Researcher: The surface this nanobody covers is mostly loop, with a little strand, on a DUF4280 domain-containing protein from Bacillales. Numbering runs sequentially along each chain, without an antibody scheme.

The target sequence is MMLALLQVLAMGLFSPEYSYVVRGATLKCSQGTDPGILNLPWCHGVYSLDKPVMNVADHVPGVNIGCFGFCKAAGGDVCVPQTFSKWTDGKHDVLIDNEHALLSRSQLVCNRSGIITIEKDGQD

The starting nanobody is QVQLQESGGGLVQAGGSLRLSCAASGSTSSIDDMGWYRQAPGKQREFVAISAPSGNPYAGSVKGRFTISRDNAKNTVYLQMNSLEPEDTAVYYCNVDAGREDYWGQGTQVTVSA

The two are predicted to dock like this:
Amino acid sequence: MMLALLQVLAMGLFSPEYSYVVRGATLKCSQGTDPGILNLPWCHGVYSLDKPVMNVADHVPGVNIGCFGFCKAAGGDVCVPQTFSKWTDGKHDVLIDNEHALLSRSQLVCNRSGIITIEKDGQD
Amino acid sequence: QVQLQESGGGLVQAGGSLRLSCAASGSTSSIDDMGWYRQAPGKQREFVAISAPSGNPYAGSVKGRFTISRDNAKNTVYLQMNSLEPEDTAVYYCNVDAGREDYWGQGTQVTVSA
């Protein structure tokens, strides 16, 4: 048991801490009641197995970022995403359409105090 | 401290093929991604392809014509470029992400004549 746990921990330390995120990724908001889907109406021209890869500029409310159901921070009102800043922690050396590639580790701040995270990168 | 050695560039006629290689040496145990970018004269450097554990993204302009592959035992990434077009003319740069630092090759010229 201890040796197997050490092997799992060692594999985790040397495994990639991230994956590239594609259209259709599943999002979670810390203040939302429902999951969201990451959308991309016009692709950036980079693909992984025919799925378009996202960048950190793909944070526009009503275009990339939809509703997460109801918002706990807004007293239970319907979610209206206030995502006006870019995603954090993109791939600093990989530029897609002049913006850093979006990674599964990236987070997006909603001005209503929600933190949006990537639950599934969409590549499945 | 990673050193990159690129090779395989040159002059080729449209419709031809080239295979680029980039061998990494030095402190290679922390290498995650290995990939290729290109820069044509007067243009910004653009993404071509990357070999990553999570998959191999390609630029749409090269998808179906270029194939990235990797030999982890040799710490070498390859770019097989088929059906080359004059628009593929550029300096091709190898990029390696290692230990949250990235390293760039010096570039190798690819010229595709009509």
């Amino acid at each position: 048991m201890m040796l197997a746990l050490l092997q799992v921990l060692a594999m985790g330390l040397f495994s990639p801490e991230y994956s590239y995120v594609v259209r259709g990724a599943t999002l979670k908001c810390s203040q939302g009641t429902d999951p969201g889907i990451l959308n991309l109406p016009w692709c950036h021209g980079v693909y992984s197995l025919d799925k378009p890869v996202m960048n950190v500029a793909d944070h526009v409310p009503g275009v990339n970022i939809g509703c997460f159901g109801f918002c706990k921070a807004a007293g239970g009102d319907v979610c209206v995403p206030q995502t006006f800043s870019k995603w954090t922690d993109g791939k600093h050396d990989v530029l897609i359409d002049n913006e850093h590639a979006l990674l599964s580790r990236s987070q997006l701040v909603c001005n209503r105090s929600g933190i949006i995270t990537i639950e599934k990168d969409g590549q499945d | 401290q990673v050193q990159l050695q690129e090779s395989g560039g040159g002059l080729v006629q449209a419709g031809g093929s080239l295979r680029l290689s980039c061998a990494a040496s030095g402190s290679t145990s922390s290498i995650d991604d290995m990939g290729w970018y290109r820069q044509a004269p007067g243009k910004q450097r653009e993404f071509v392809a990357i070999s990553a554990p999570s998959g191999n993204p390609y630029a749409g302009s090269v998808k179906g014509r270029f194939t990235i592959s990797r030999d982890n035992a040799k710490n070498t990434v390859y770019l097989q470029m088929n059906s080359l077009e004059p628009e593929d003319t550029a300096v091709y740069y190898c990029n390696v992400d290692a230990g949250r630092e990235d390293y760039w090759g010096q570039g190798t010229q690819v010229t595709v004549s009509a």

What holds them together?

Modeller: All structures and binding outcomes here are computed, not measured. The binder's Asp33 hydrogen-bonds to target Tyr20 and, like Asp97, forms a salt bridge with target Lys91. The backbones of binder Tyr58 and Gly60 pair with target Tyr47 and Gly45. In the framework, Phe47 rests against target Val46 and Val94, and Lys63 pairs with target Asp50.

Researcher: Each variant is compared with the parent sequence, meaning the best design so far. With P57F and R100N, is binding stronger or weaker?

Modeller: Weaker, by prediction. Pro57 in CDR2 lies against target Tyr20, while Arg100 in CDR3 only grazes target His92. The variant has no reliable pose, so neither substitution can be singled out.

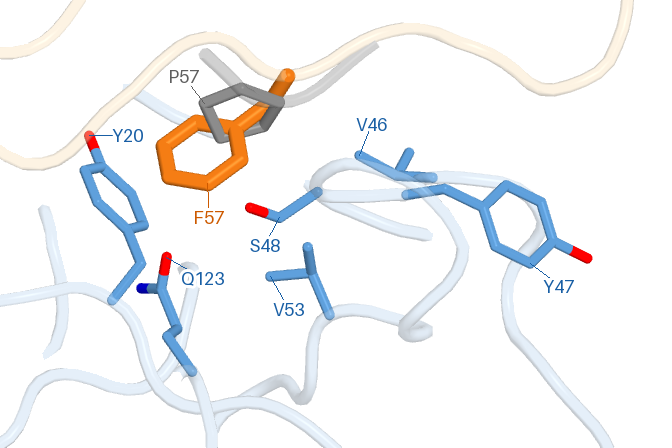
P57F near target Tyr20, Val46 and Val53, with the old side chain gray, the new one orange and target residues blue. The close-ups each come from a single predicted structure, whose polar contacts are dashed; a bond that most other predictions lack is treated as absent in the text.

Researcher: Does the variant with P57Y and D97E bind more tightly than the parent sequence?

Modeller: No, less tightly in the prediction, with an uncertain placement. Tyrosine is much bulkier than proline, and glutamate lengthens the CDR3 acid that pairs with target Lys91. Either could disturb the fit.

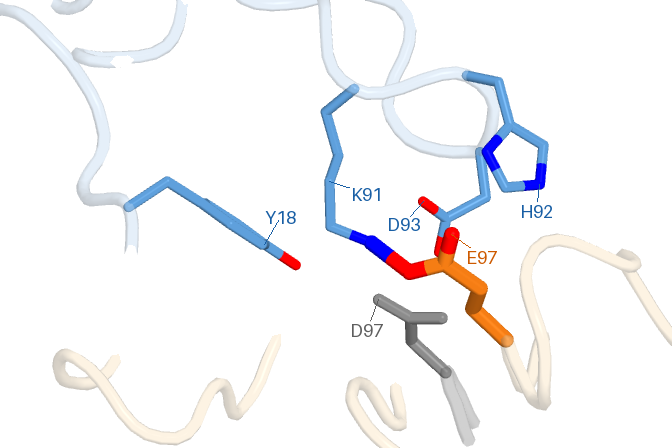
D97E beside target Lys91, His92 and Asp93.

Researcher: What is the impact of D102R alone?

Modeller: Predicted binding strength decreases. Asp102 in CDR3 hydrogen-bonds to target His92 and touches target Asp93. Arginine might seem a natural partner for that acid, but no dependable pose emerges.

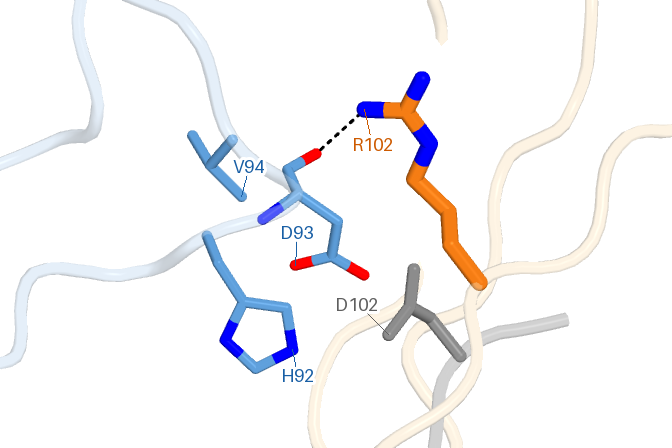
D102R beside target His92, Asp93 and Val94.

Researcher: What is the expected outcome of D102E?

Modeller: Probably diminished binding, again without a trustworthy pose. The charge is unchanged and the side chain only slightly longer. Together with arginine, this suggests that long, charged residues fit poorly here.

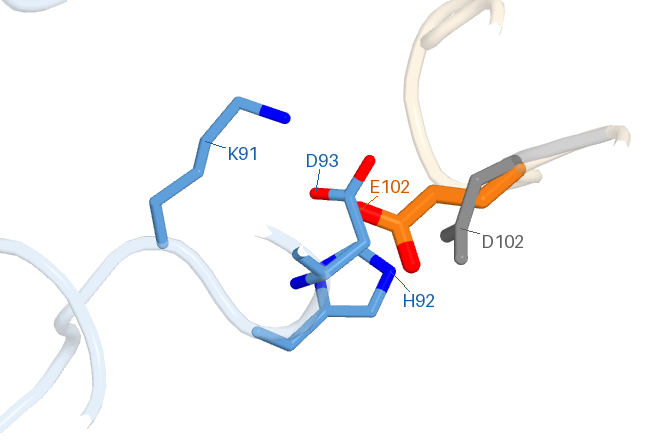
D102E laid onto the earlier design's pose, near target Lys91, His92 and Asp93.

Researcher: True or false: N56D with Y58M would favor binding.

Modeller: False; predicted binding is about the same, and the parent sequence stays. In CDR2, residue 56 only brushes target Tyr47 and Ser48 either way. Met58 keeps the hydrogen bond to target Tyr47, which runs between backbones and needs no aromatic ring.

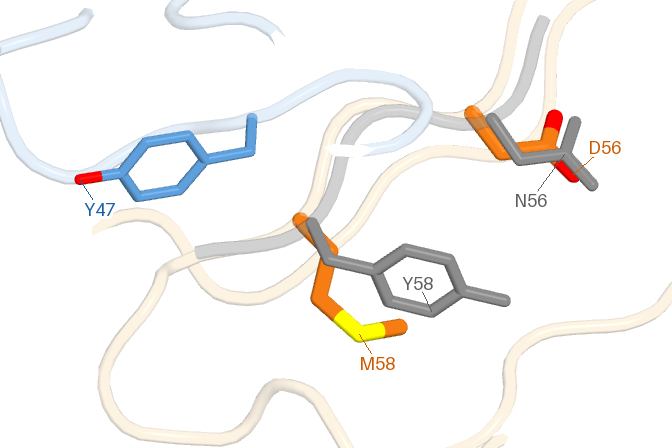
Y58M and N56D near target Tyr47.

Researcher: After P57A and D102E, does binding go down?

Modeller: Yes, it is predicted to, and the pose is unresolved. Alanine offers target Tyr20 less surface than proline, but D102E is already unfavorable alone, so alanine's effect is unclear.

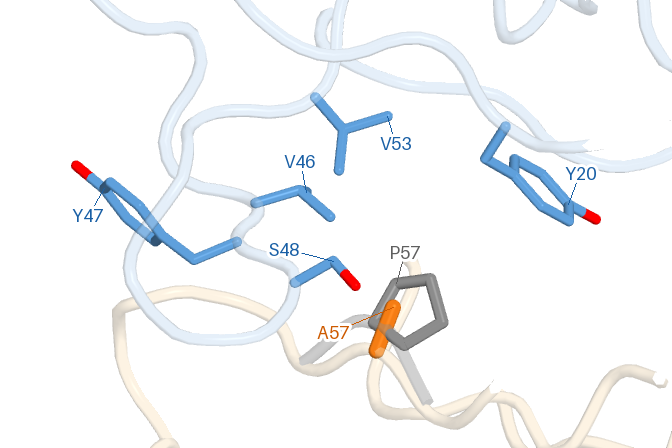
P57A laid onto the earlier design's pose, near target Tyr20, Val46 and Val53.

Researcher: Stronger or weaker for S54K?

Modeller: Much stronger, in the model. Ser54 in CDR2 simply sits against target Ser19. Lysine keeps that contact and reaches the target's acidic C-terminal end, forming salt bridges with Asp121 and Asp124, while its backbone hydrogen-bonds to Gln123. Binder Asn56 also gains a backbone hydrogen bond to target Ser48. Length and positive charge plausibly explain the gain, and S54K enters the parent sequence.

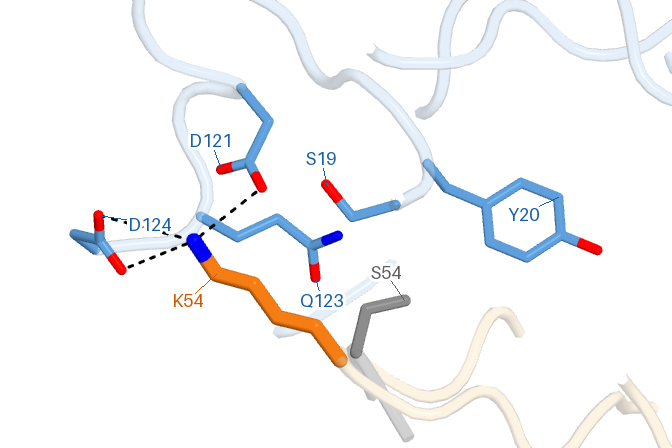
S54K among target Ser19, Asp121, Gln123 and Asp124.

Researcher: Do D33L and Y58W give tighter binding?

Modeller: No, far weaker binding is predicted, with no credible pose. Leucine cannot supply the hydrogen bond to target Tyr20 or the salt bridge to Lys91 that Asp33 makes from CDR1. That is a likely cost, though tryptophan's bulk at 58 may contribute.

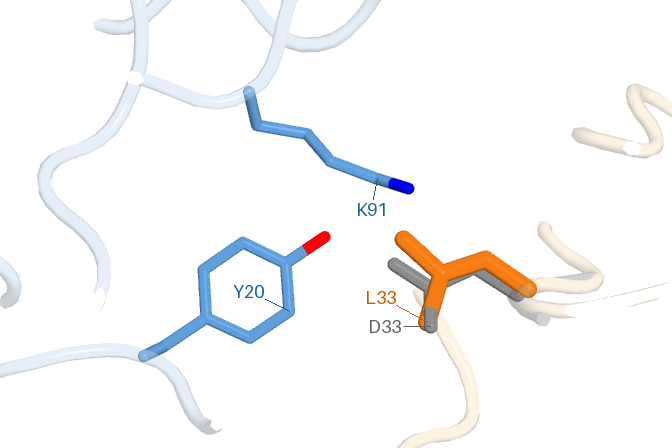
D33L laid onto the earlier design's pose, beside target Tyr20 and Lys91.

Researcher: How do N56L and D97Q affect binding strength?

Modeller: The computed strength decreases. Neutral Gln97 escapes the like charge of target Asp93 but gives up the salt bridge to Lys91, and Leu56 loses the backbone hydrogen bond to target Ser48. The bridge may be worth more than the repulsion costs, but the two losses are not separated.

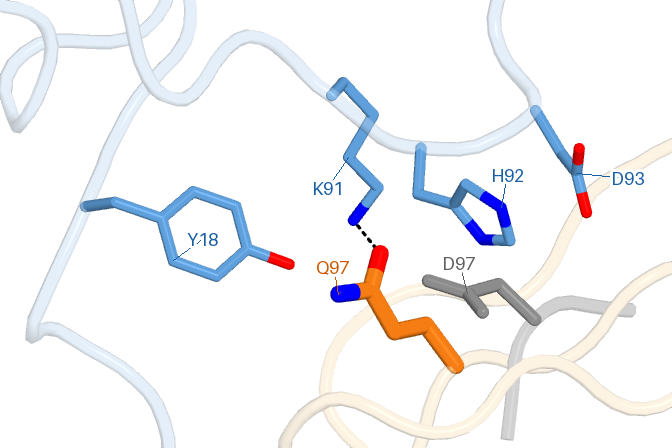
D97Q near target Lys91, His92 and Asp93.

Researcher: What should we expect from A52G with K54S?

Modeller: Probably diminished binding. Glycine removes the CDR2 methyl group that touches target Tyr20. Ser54 settles against target Tyr18, Ser19 and Tyr20, hydrogen-bonding to the Tyr18 backbone, and CDR3 gains hydrogen bonds to target His92. These apparently cannot make up for the losses, which include the salt bridges to Asp121 and Asp124.

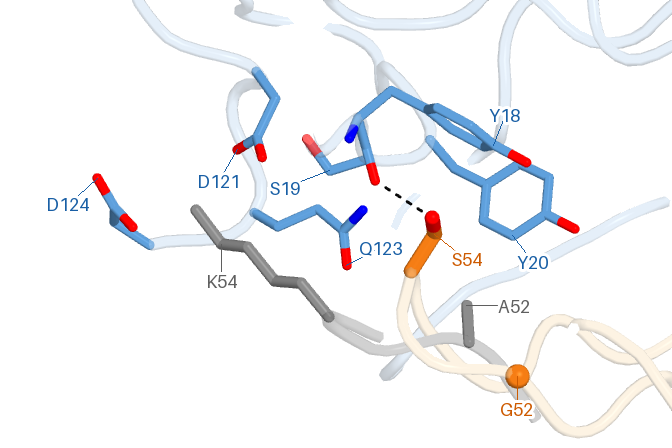
K54S and A52G near target Tyr18, Tyr20, Asp121 and Asp124.

Researcher: True or false: D32G with P57D would favor binding.

Modeller: False; the prediction strongly disfavors it and leaves the pose in doubt. Asp32 in CDR1 hardly meets target Tyr18, though glycine could loosen the loop. Asp57 puts a charge where proline meets target Tyr20, which may be costly to bury.

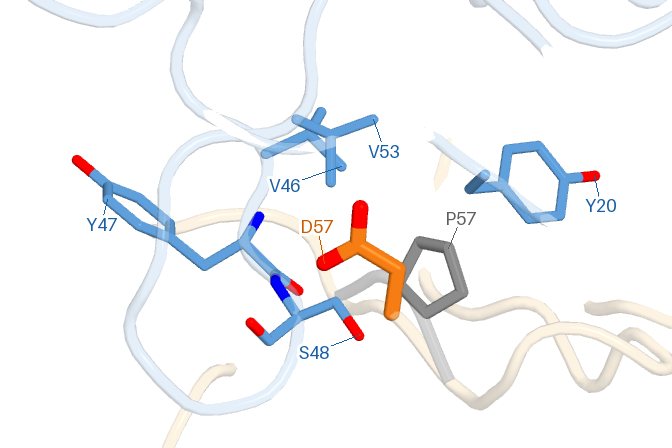
P57D laid onto the earlier design's pose, near target Tyr20, Val46 and Val53.

Researcher: Does binding fall after P57L and A98Q?

Modeller: No, it rises greatly in the prediction, and both join the parent sequence. Leu57 keeps the contact with target Tyr20 and extends to Val46 and Val53. Residue 98 in CDR3 has no lasting target contact before or after. I suspect a flexible, medium-sized hydrophobic residue suits this nonpolar patch, though leucine's effect is not isolated.

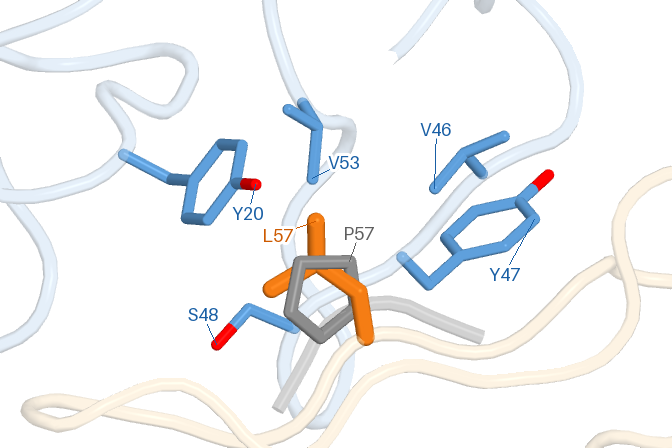
P57L beside target Tyr20, Val46 and Val53.

Researcher: Is K54S with N56E stronger or weaker?

Modeller: Much weaker, as modelled. Ser54 still touches target Ser19 but loses the bridges to Asp121 and Asp124, while Glu56 stays peripheral, like asparagine. Binder Leu57 also slips off target Val53. Losing the lysine is the likeliest cause, given its benefit alone.

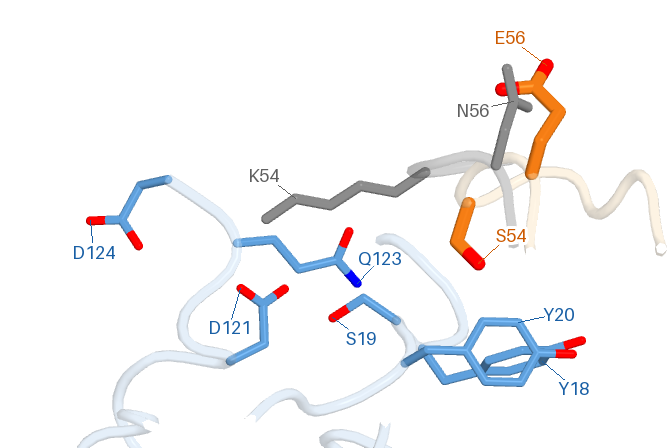
K54S and N56E near target Ser19, Asp121 and Asp124.

Researcher: Does L57P with E101R bind more tightly than the parent sequence?

Modeller: No, less tightly, according to the model. Proline retains target Tyr20 but gives up Val46 and Val53, while residue 101 in CDR3 only skims target His92 with either charge. Since Gln98 is still present, this supports leucine as the source of the earlier gain, without proving it.

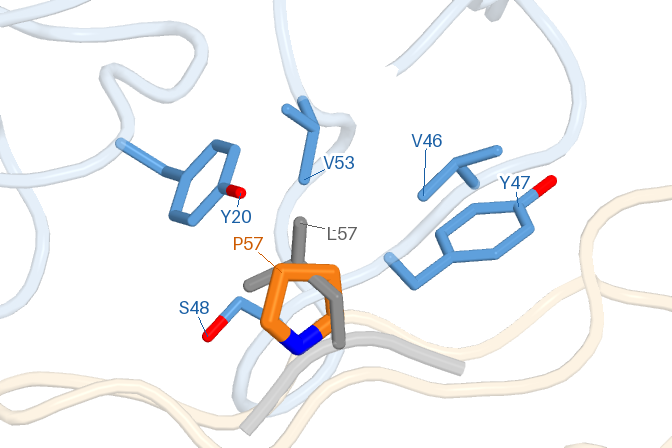
L57P beside target Tyr20, Val46 and Val53.

Researcher: What is the impact of K54F with D102T?

Modeller: Predicted binding strength decreases sharply. Phenylalanine covers target Ser19 but cannot pair with Asp121 or Asp124, which suggests that bulk is no replacement for charge. Thr102 removes a like charge beside target Asp93 but also loses most of its contact there.

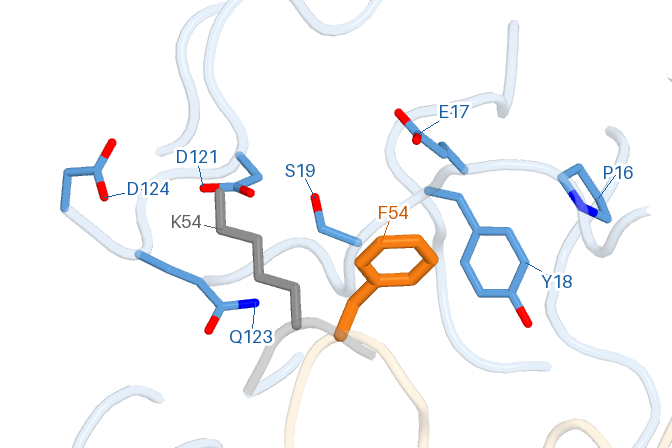
K54F near target Ser19, Asp121 and Asp124.

Researcher: What is the expected outcome of I50Y with Y58V?

Modeller: Probably much diminished binding. In CDR2, Tyr50 keeps isoleucine's contact with target Val94 and adds a hydrogen bond to Asp93, while Val58 preserves the backbone bond to target Tyr47. Binder Leu57 loses target Val46 and Val53, but other contacts form, so the contacts do not explain a drop this large.

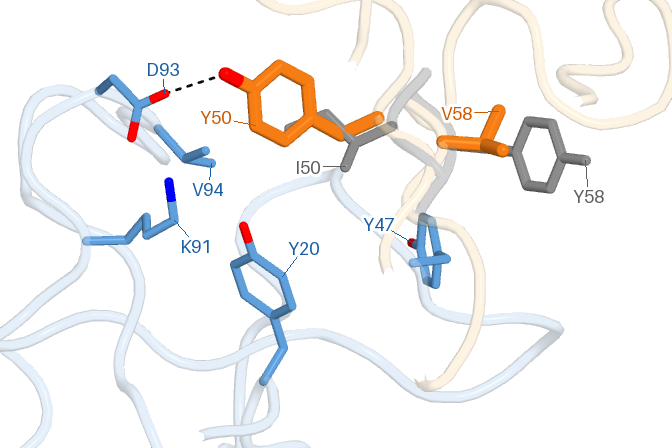
I50Y and Y58V near target Tyr47, Asp93 and Val94.

Researcher: True or false: I50L with D102L would favor binding.

Modeller: True, by prediction, and both enter the parent sequence. Residue 50 moves its contact from target Val94 to Tyr20. Leu102 lies against target Asp93 without aspartate's repelling charge. Either could account for the gain. Binder Leu57 trades target Val46 and Val53 for Ser48, so those valine contacts appear dispensable.

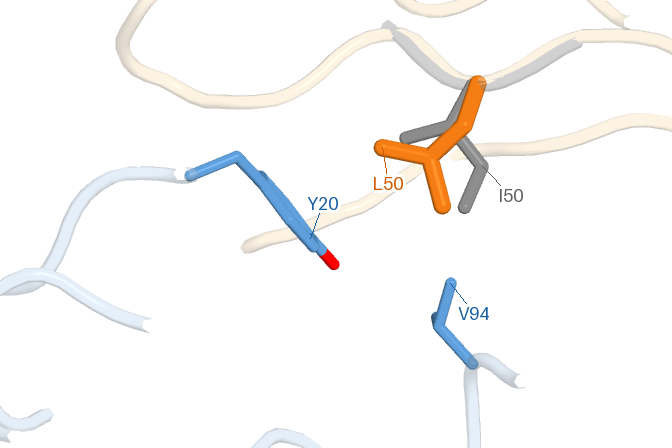
I50L with the old binder laid onto the new pose, near target Tyr20 and Val94.

Researcher: With S29T and L102G, does binding go down?

Modeller: Yes, the computed binding declines. Residue 29 in CDR1 makes no steady contact in either form, whereas Gly102 nearly loses touch with target Asp93. Both glycine and leucine are neutral, so leucine's surface probably matters too.

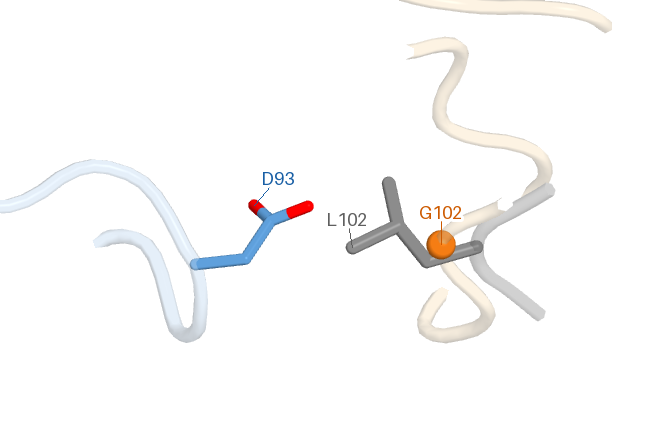
L102G beside target Asp93.

Researcher: Stronger or weaker for N56Y?

Modeller: Neither; predicted binding is about equal, and Asn56 stays. Tyrosine, like asparagine, only brushes target Tyr47, Ser48 and Leu49, so the ring seems to find nothing useful to cover.

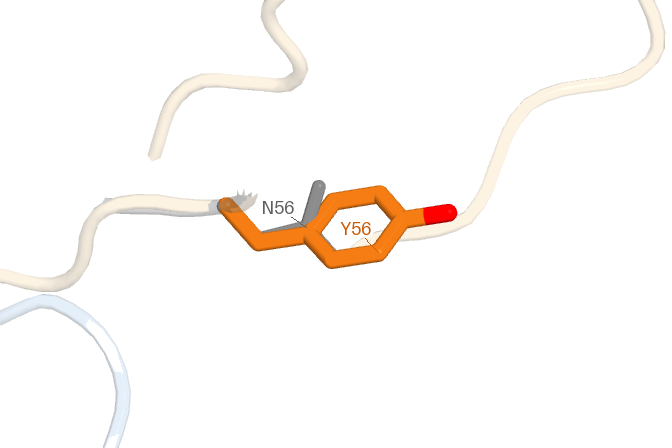
N56Y, with no target residue close enough to be drawn.

Researcher: Which design is best overall?

Modeller: The one carrying I50L, S54K, P57L, A98Q and D102L. It has a confidently modelled interface and is predicted to bind far better than the start.

Its sequence is QVQLQESGGGLVQAGGSLRLSCAASGSTSSIDDMGWYRQAPGKQREFVALSAPKGNLYAGSVKGRFTISRDNAKNTVYLQMNSLEPEDTAVYYCNVDQGRELYWGQGTQVTVSA

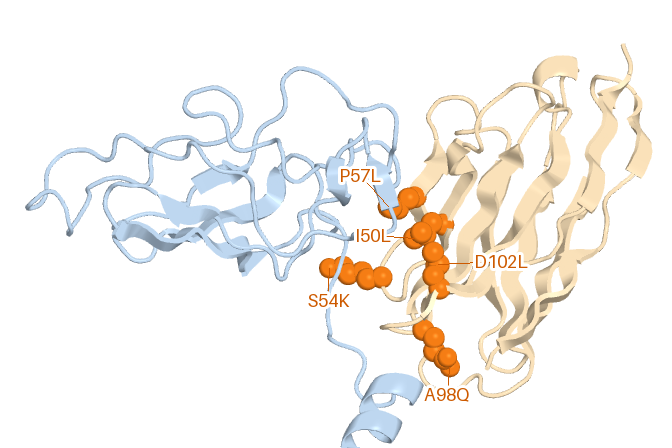
The final complex, with the target pale blue, the binder pale orange and side chains that differ from the start as orange spheres.

Researcher: What does this target want from a binder?

Modeller: Most clearly, the predictions favor a long, positive side chain at binder position 54, facing target Asp121 and Asp124. Around target Tyr20 they favor aliphatic residues: Leu50, Ala52 and Leu57. They also favor keeping Asp33 and Asp97 for target Lys91, and a leucine at 102 against target Asp93, though these preferences rest on paired substitutions.

Binder Phe47 against target Val46, Lys63 against target Asp50 and the backbone bonds from 58 and 60 complete the interface. Position 56 appears tolerant.

The predictions argue against serine or phenylalanine at 54 and against arginine, glutamate or glycine at 102. More tentatively, they disfavor aromatic or acidic residues at 57, tyrosine at 50, and removing the acids that face target Lys91.